Target, a GIY-YIG nuclease family protein from Idiomarina sp. 29L: MSWFVYILKCSDNTYYTGVTKDLKRRVEEHNGDDKKAAKYTKSRRPVCLFWSEPHESRSSACQREAAIKRMRRTEKVELASGV

Starting antibody Fv: VH: QVQLQESGAELVRPGASVKLSCKASGYTFTNDYMNWVKQRPGQGLEWIGNINPGLGWVNYNQKFKDKATLTVDKSSNTAYIQLSSPTSEDSAVYYCTRGFDLPGYWGQGTTLTVSA VL: DIQLTQSPALMSASPGEKVTMTCSASSSLDDVYWYQQKPRSSPKPWIYLTSNLISGVPARFSGSGSGTSYSLTISSMEAEDAATYYCQQSNSLPFTFGGGTKLELK

Folding the sequences together gives this model.
Amino acid sequence: MSWFVYILKCSDNTYYTGVTKDLKRRVEEHNGDDKKAAKYTKSRRPVCLFWSEPHESRSSACQREAAIKRMRRTEKVELASGV
Amino acid sequence: QVQLQESGAELVRPGASVKLSCKASGYTFTNDYMNWVKQRPGQGLEWIGNINPGLGWVNYNQKFKDKATLTVDKSSNTAYIQLSSPTSEDSAVYYCTRGFDLPGYWGQGTTLTVSA
Amino acid sequence: DIQLTQSPALMSASPGEKVTMTCSASSSLDDVYWYQQKPRSSPKPWIYLTSNLISGVPARFSGSGSGTSYSLTISSMEAEDAATYYCQQSNSLPFTFGGGTKLELK
Repeated sequence: MSWFVYILKCSDNTYYTGVTKDLKRRVEEHNGDDKKAAKYTKSRRPVCLFWSEPHESRSSACQREAAIKRMRRTEKVELASGV
Repeated sequence: QVQLQESGAELVRPGASVKLSCKASGYTFTNDYMNWVKQRPGQGLEWIGNINPGLGWVNYNQKFKDKATLTVDKSSNTAYIQLSSPTSEDSAVYYCTRGFDLPGYWGQGTTLTVSA
Repeated sequence: DIQLTQSPALMSASPGEKVTMTCSASSSLDDVYWYQQKPRSSPKPWIYLTSNLISGVPARFSGSGSGTSYSLTISSMEAEDAATYYCQQSNSLPFTFGGGTKLELK
């Protein structure tokens, strides 16, 4: 398991979805590295890790990322609560 | 099937540190946050904080920052709350709950009684 | 911290009556969450994101509201609905709960 799909909750209560090999590093970059942070999250700091899921491959993680980006807010809340 | 099994009732004297546990099963422990919630008669529900089990990151309610320490043991899928220097104000039911925005699963609660 | 004020603190209803309880926030929220709690039991998630019923919650329950004013409604009271109901916000940390509305069967 070398890849993660993750969701961040932004300061405006919107969500950002991404993939990474290192959750801790990536979340820290979003919050503190103006060059490596995504444009979306940089303008909505602080962000916090909302949910994550390990994946065996980049391809699997990217597929899951695309699926999560299509979810409505209700579906993301359900995902991160297990209801 | 998701389950959150909390440790048994505790009776402690003031000042005797106590550590309550919550064992999770039926889901991937590191994907979601674990919250702790305090309930005293007449005080309703108070969110103490939550912990990300994968990263060990904690969000504390500032009210409880000097009272509670949240930890996890990933190898046993167990979350802990340690209460320092308990007083009678700490007598309550303590719940562990899974989820970030919506605590969607609740343990059965652990009753802590602090008596002189 | 965002304060949630529930009213009334205590109410009674006969079987068949419509019940409405409120949750007022000290600042604007995007949504609220509702919990039902019976004696000697943990709170149960009941309504999420203001108006969505948790699976298994009877259709007589509904949630509504926006901004600083939210409500839970039971269209027709049943004996099993006697409980304490809490609202909760996750708009900002710390997450906070209302003081509860205790609903009794008359």

The site spanned strands (including target K9, N13, Y15 and C48 to P54), helical residues (L23 to E28 and R73 to S81) and the tail, G82 and V83. Initially, VH lay against the strands, target L23 to V27 and the tail, while VL met target K9, N13 and the helix beginning around R73.

All structures and effects on binding described here came from computational prediction, not from experiment. Antibody positions are numbered sequentially along each chain and labelled VH or VL; unlabelled residues belong to the target. Each trial was made on the running best and compared with it, and its substitutions were kept only where stated.

## Trial 1: VH 101 and VL 30

D to I at VH position 101, with D to G at VL position 30, was predicted to weaken binding greatly. VH D101 had formed a salt bridge with K9 and a hydrogen bond to Y15; isoleucine offered only packing against F50 and V77. The glycine gave up a hydrogen bond to N13, and VH Y33 stopped packing against L49 and F50. Lost polar partners probably mattered, though neither substitution was tested alone.

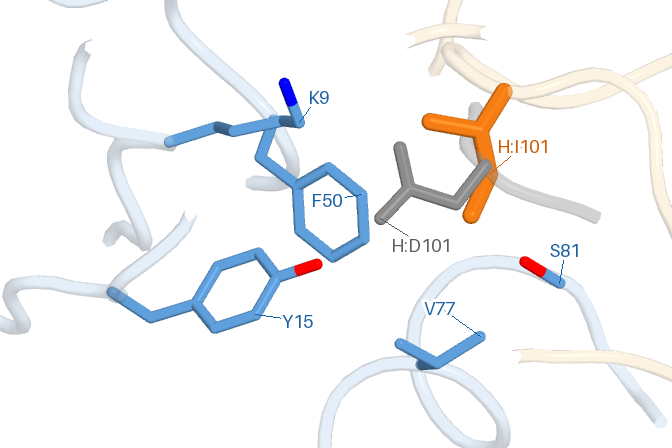
VH D101I near target K9, Y15, F50 and V77, with the old side chain gray, the new one orange and target residues blue. In every panel, a dashed line is a polar contact in that particular model; the text follows the consensus of the predictions, so the two can differ.

## Trial 2: VH 32 and 33

D to S at VH position 32 and Y to F at VH position 33 were together expected to enhance affinity. The aspartate had only grazed the target, whereas serine hydrogen-bonded to the backbone of A80. Phenylalanine lost the tyrosine's hydrogen bond to the L49 backbone but still packed against L49 and F50, suggesting that the ring mattered more than the hydroxyl. VH N31 also gained contact with E53, and VH R98 with S81. Both substitutions entered the running best.

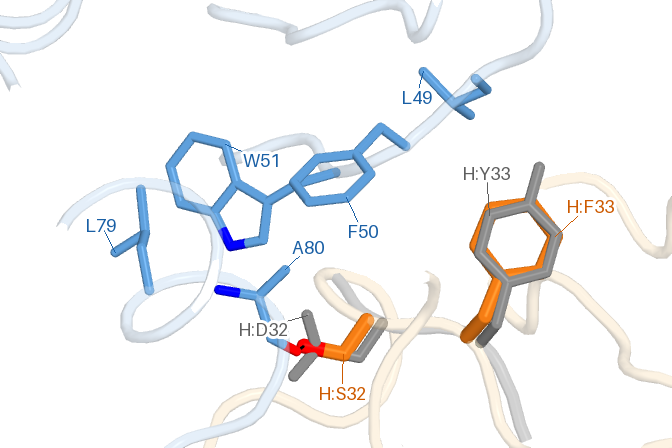
VH D32S and Y33F beside target L49, F50 and A80.

## Trial 3: VH 52 and VL 49

N to K at VH position 52, with L to R at VL position 49, was predicted to be very harmful. VH N52 had hardly reached the target, but VL L49 had rested on R73, T74 and V77. The variant could not be placed reliably, so its contacts were unknown. An arginine facing R73 might have been repelled.

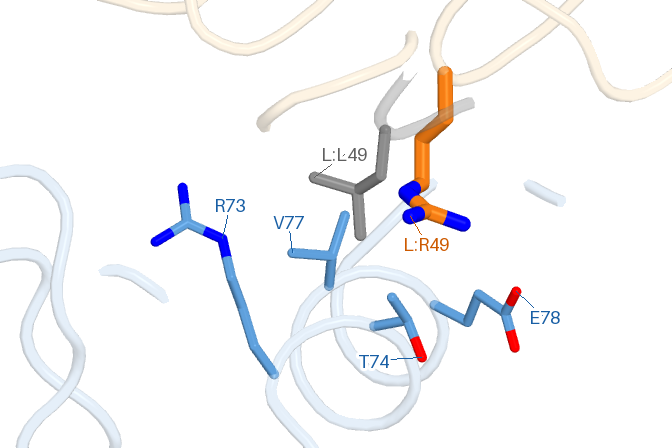
VL L49R with target R73, T74, V77 and E78.

## Trial 4: VH 98 and 102

The pairing of R to K at VH position 98 and L to Y at VH position 102 was expected to hurt. Arginine had packed against S81, and leucine against V77, S81 and V83; both replacements made only glancing contact. VH F33 also slipped off F50. Keeping a charge or adding bulk apparently did not preserve the fit.

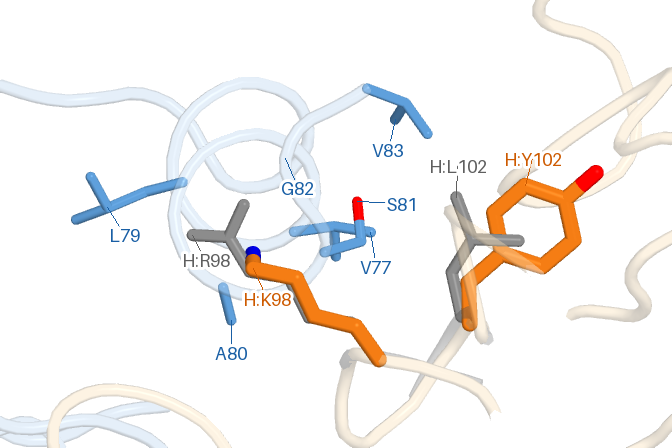
VH R98K and L102Y near target V77, S81 and V83.

## Trial 5: VH 55 and 101

L to I at VH position 55 and D to S at VH position 101 were predicted to reduce affinity. Isoleucine kept the contact with L23 and added L49. Serine could hydrogen-bond to K9, but lost the salt bridge, the bond to Y15 and the packing on F50, which VH F33 also left. A neutral hydroxyl seemed an incomplete stand-in for a carboxylate.

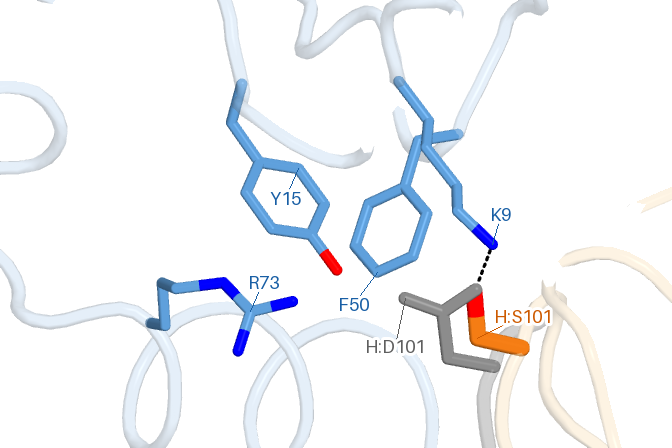
VH D101S with target K9, Y15 and F50.

## Trial 6: VH 104 and VL 48

A large loss of affinity was predicted for G to E at VH position 104 with Y to R at VL position 48. The tyrosine, a framework residue, had packed against T74 and E78 and hydrogen-bonded to E78. Arginine left T74 but formed a salt bridge with E78 and a hydrogen bond to S81, while the new glutamate reached V83. However, VH N31 lost its hold on S52 and E53. Attractive local contacts may have come at the expense of the wider fit.

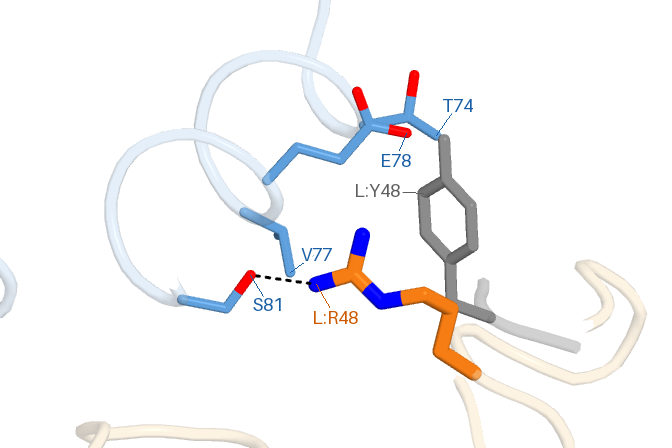
VL Y48R beside target T74, E78 and S81.

## Trial 7: VH 105 and VL 54

Y to N at VH position 105, alongside I to Y at VL position 54, was expected to weaken binding. VH Y105 had lain against G82, which the smaller asparagine scarcely reached. The new VL tyrosine contacted V83 as isoleucine had, but VL Y48 lost T74. Poorer packing near the target's tail was a plausible cause.

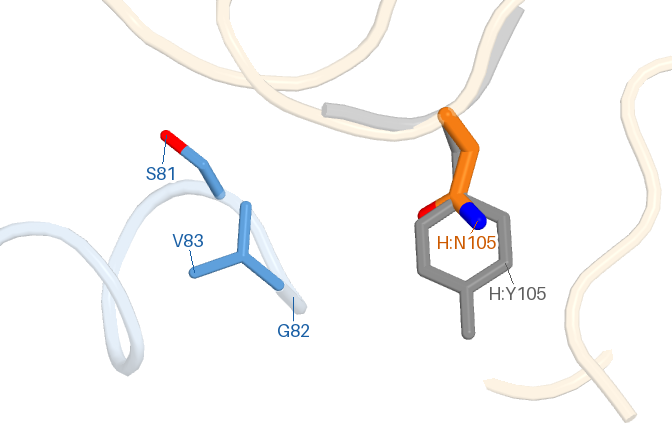
VH Y105N near target S81, G82 and V83.

## Trial 8: VH 31 and 98

N to D at VH position 31 and R to S at VH position 98 were predicted to hurt badly. VH N31 had packed against S52 and E53, with a backbone-to-backbone hydrogen bond to S52. Aspartate lost this hold, perhaps repelled by E53. The short serine barely reached S81, where arginine had packed, and VH F33 lost F50.

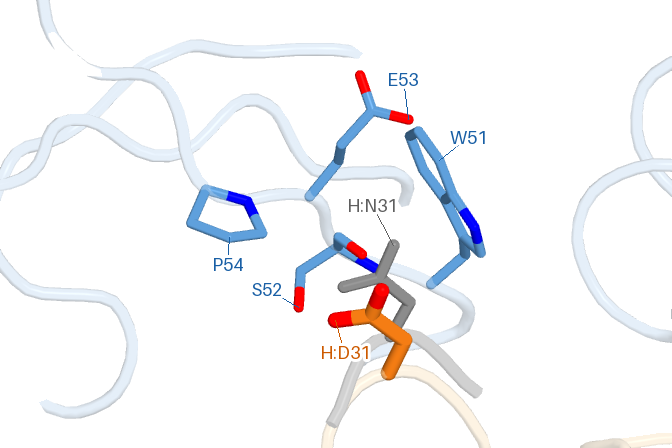
VH N31D beside target W51, S52, E53 and P54.

## Trial 9: VH 101 and VL 48

D to W at VH position 101, with Y to N at VL position 48, was expected to reduce affinity sharply. No dependable binding arrangement emerged. Tryptophan could not supply the charge that had paired with K9, and asparagine lacked the ring that had covered T74 and E78; either loss might have contributed.

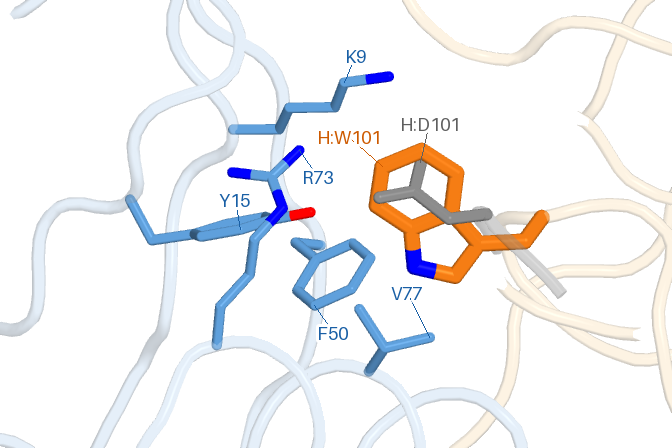
VH D101W with target K9, Y15 and F50.

## Trial 10: VH 57 and VL 49

W to L at VH position 57 and L to Y at VL position 49 were predicted to be strongly harmful. The tryptophan had spread across K24 and V27, whereas leucine found no lasting contact. The tyrosine retained packing against R73, T74 and V77 and added a hydrogen bond to Y15. The contacts therefore pointed toward the missing tryptophan, without clearing the tyrosine.

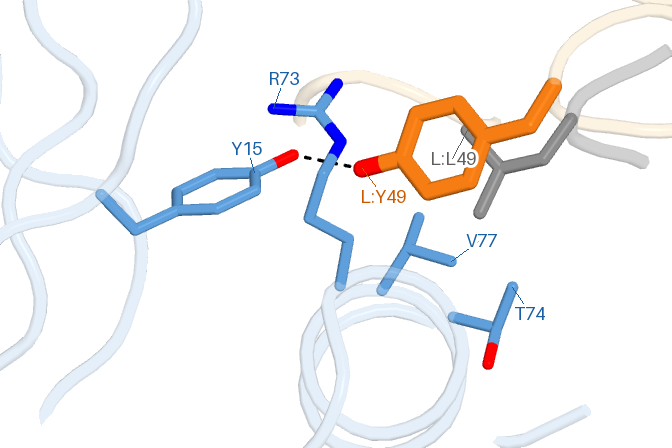
VL L49Y near target Y15, R73, T74 and V77.

## Trial 11: VH 54 and VL 91

G to L at VH position 54, with N to T at VL position 91, was predicted to strengthen binding. Glycine had made no persistent contact, but leucine packed against F4, and neighbouring VH L55 gained K24. Threonine hydrogen-bonded to N13 through backbone, keeping a link that asparagine had also provided. The wider nonpolar contact was a likely explanation, although the effects were not separated. Both substitutions joined the running best.

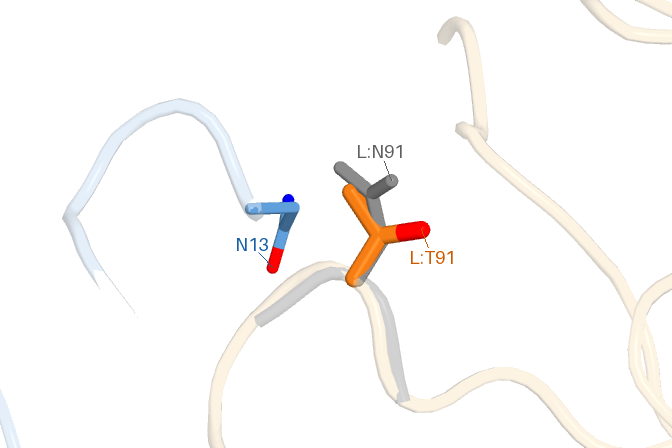
VL N91T beside target N13.

## Trial 12: VH 99 and VL 48

G to R at VH position 99 and Y to P at VL position 48 were expected to hurt severely. The variant had no trustworthy modelled position on the target. The glycine had sat near A80 and S81, where arginine may not have fitted. Proline removed the ring that by then contacted T74, E78 and V83, and could have distorted the framework.

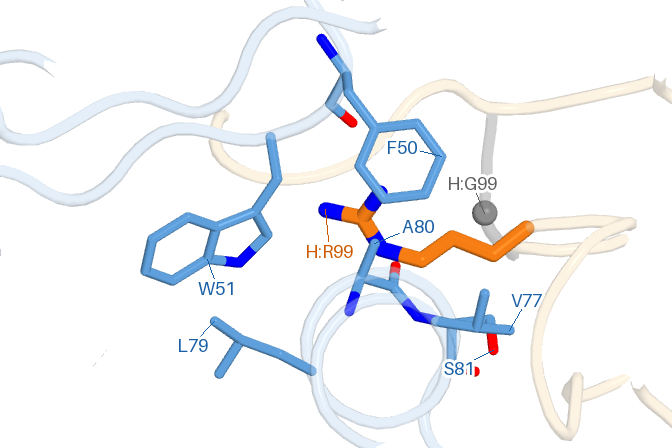
VH G99R, laid onto the earlier design's pose, near target F50, A80 and S81.

## Trial 13: VH 104 and VL 48

Weaker binding was predicted for G to R at VH position 104 with Y to F at VL position 48. Phenylalanine still packed against T74 and E78 but lost V83 and, lacking a hydroxyl, the hydrogen bond to E78. The new arginine reached S81 and V83 just as VH R98 and VL I54 lost those respective contacts, suggesting that it displaced existing packing.

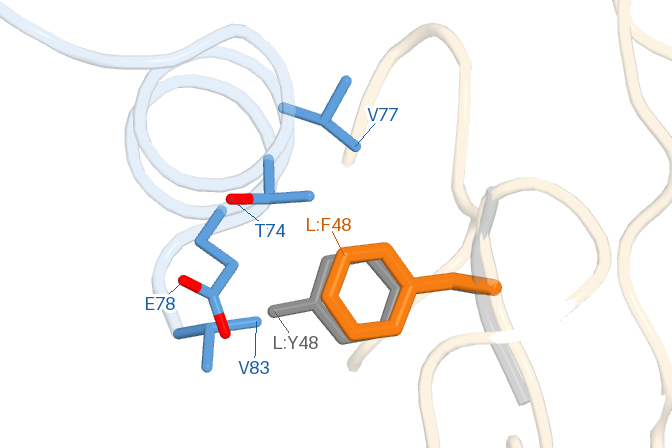
VL Y48F with target T74, E78 and V83.

## Trial 14: VH 55 and 100

L to K at VH position 55 and F to Q at VH position 100 were predicted to weaken binding markedly. Leucine had packed against L23 and K24; lysine, perhaps repelled by K24, held neither. Phenylalanine had spanned K9, C48 and F50, but glutamine kept only F50, which VH F33 lost. New contacts from VH W57 and VH L102 apparently could not replace this packing.

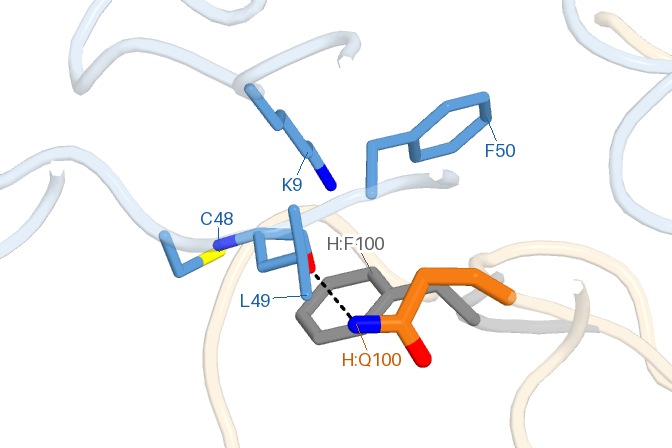
VH F100Q near target K9, C48 and F50.

## Trial 15: VH 101 and VL 90

D to V at VH position 101, with S to Y at VL position 90, was expected to be very harmful. Valine traded the K9 salt bridge for packing against F50. The tyrosine preserved serine's backbone hydrogen bond to K9, but VH N31 lost S52 and VH S32 lost its bond to A80. Again, a nonpolar residue seemed a poor partner for K9.

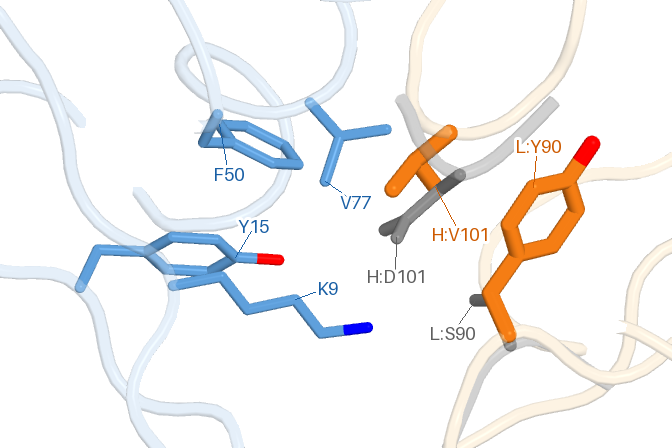
VH D101V and VL S90Y with target K9, Y15 and F50.

## Trial 16: VH 32 and 104

S to L at VH position 32 and G to Y at VH position 104 were predicted to be harmless, leaving affinity about the same. Leucine packed against A80 in place of serine's hydrogen bond, and tyrosine reached S81 and V83, which glycine had only brushed. VH R98 gained hydrogen bonds to the S81 and G82 backbone, while VH N31 lost S52. Gains and losses seemed to cancel, and neither substitution was kept.

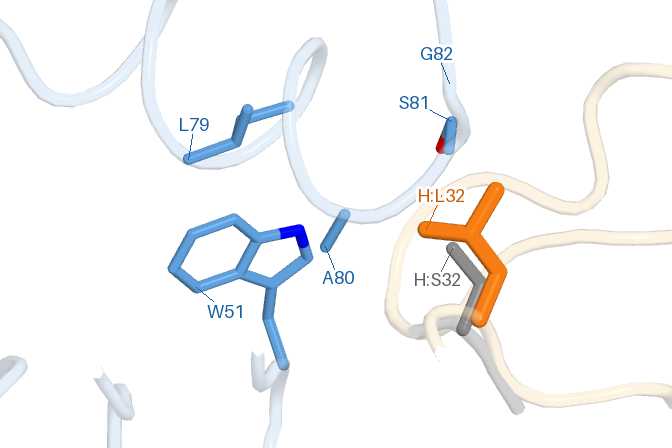
VH S32L beside target W51, L79 and A80.

## The final design and its target

The overall best came from trial 11 and carried VH S32, F33 and L54 with VL T91. It was predicted to bind more strongly than the start, with a confidently modelled interface.

Final sequence: VH: QVQLQESGAELVRPGASVKLSCKASGYTFTNSFMNWVKQRPGQGLEWIGNINPLLGWVNYNQKFKDKATLTVDKSSNTAYIQLSSPTSEDSAVYYCTRGFDLPGYWGQGTTLTVSA VL: DIQLTQSPALMSASPGEKVTMTCSASSSLDDVYWYQQKPRSSPKPWIYLTSNLISGVPARFSGSGSGTSYSLTISSMEAEDAATYYCQQSTSLPFTFGGGTKLELK

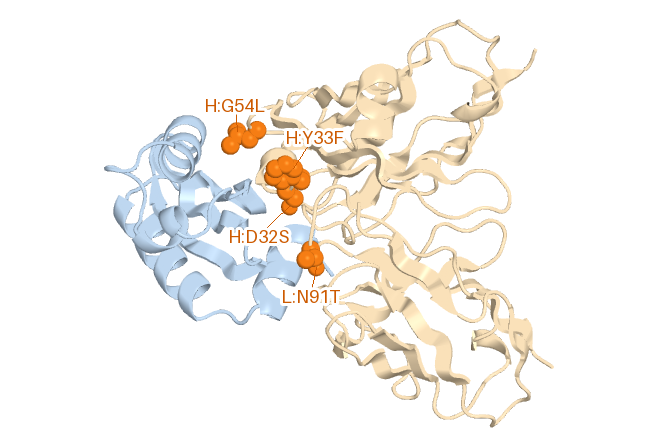
The final complex, with the target pale blue, the binder pale orange and side chains that differ from the start as orange spheres.

Because substitutions came in pairs, preferences at single positions remained inferences. The predictions favored aromatic rings at VH 33 and 100 against the strand around F50, leucines at VH 54 and 55 against F4, L23 and K24, and tryptophan at VH 57 across K24 and V27. Along the later helix, they favored leucine at VL 49, tyrosine at VL 48 to pack and bond with E78, and arginine at VH 98 beside S81.

They also favored aspartate at VH 101 opposite K9: every variant replacing it fared worse, as did every variant replacing VL Y48. VL D31 paired with R73, VH N31 held S52, and VL D30 and T91 met N13, while VH 32 accommodated either a hydrogen bond or packing at A80. The changes to avoid, on these predictions, were shrinking the contacting rings, placing like charges near K24, E53 or R73, and giving up established contacts for an appealing new bond.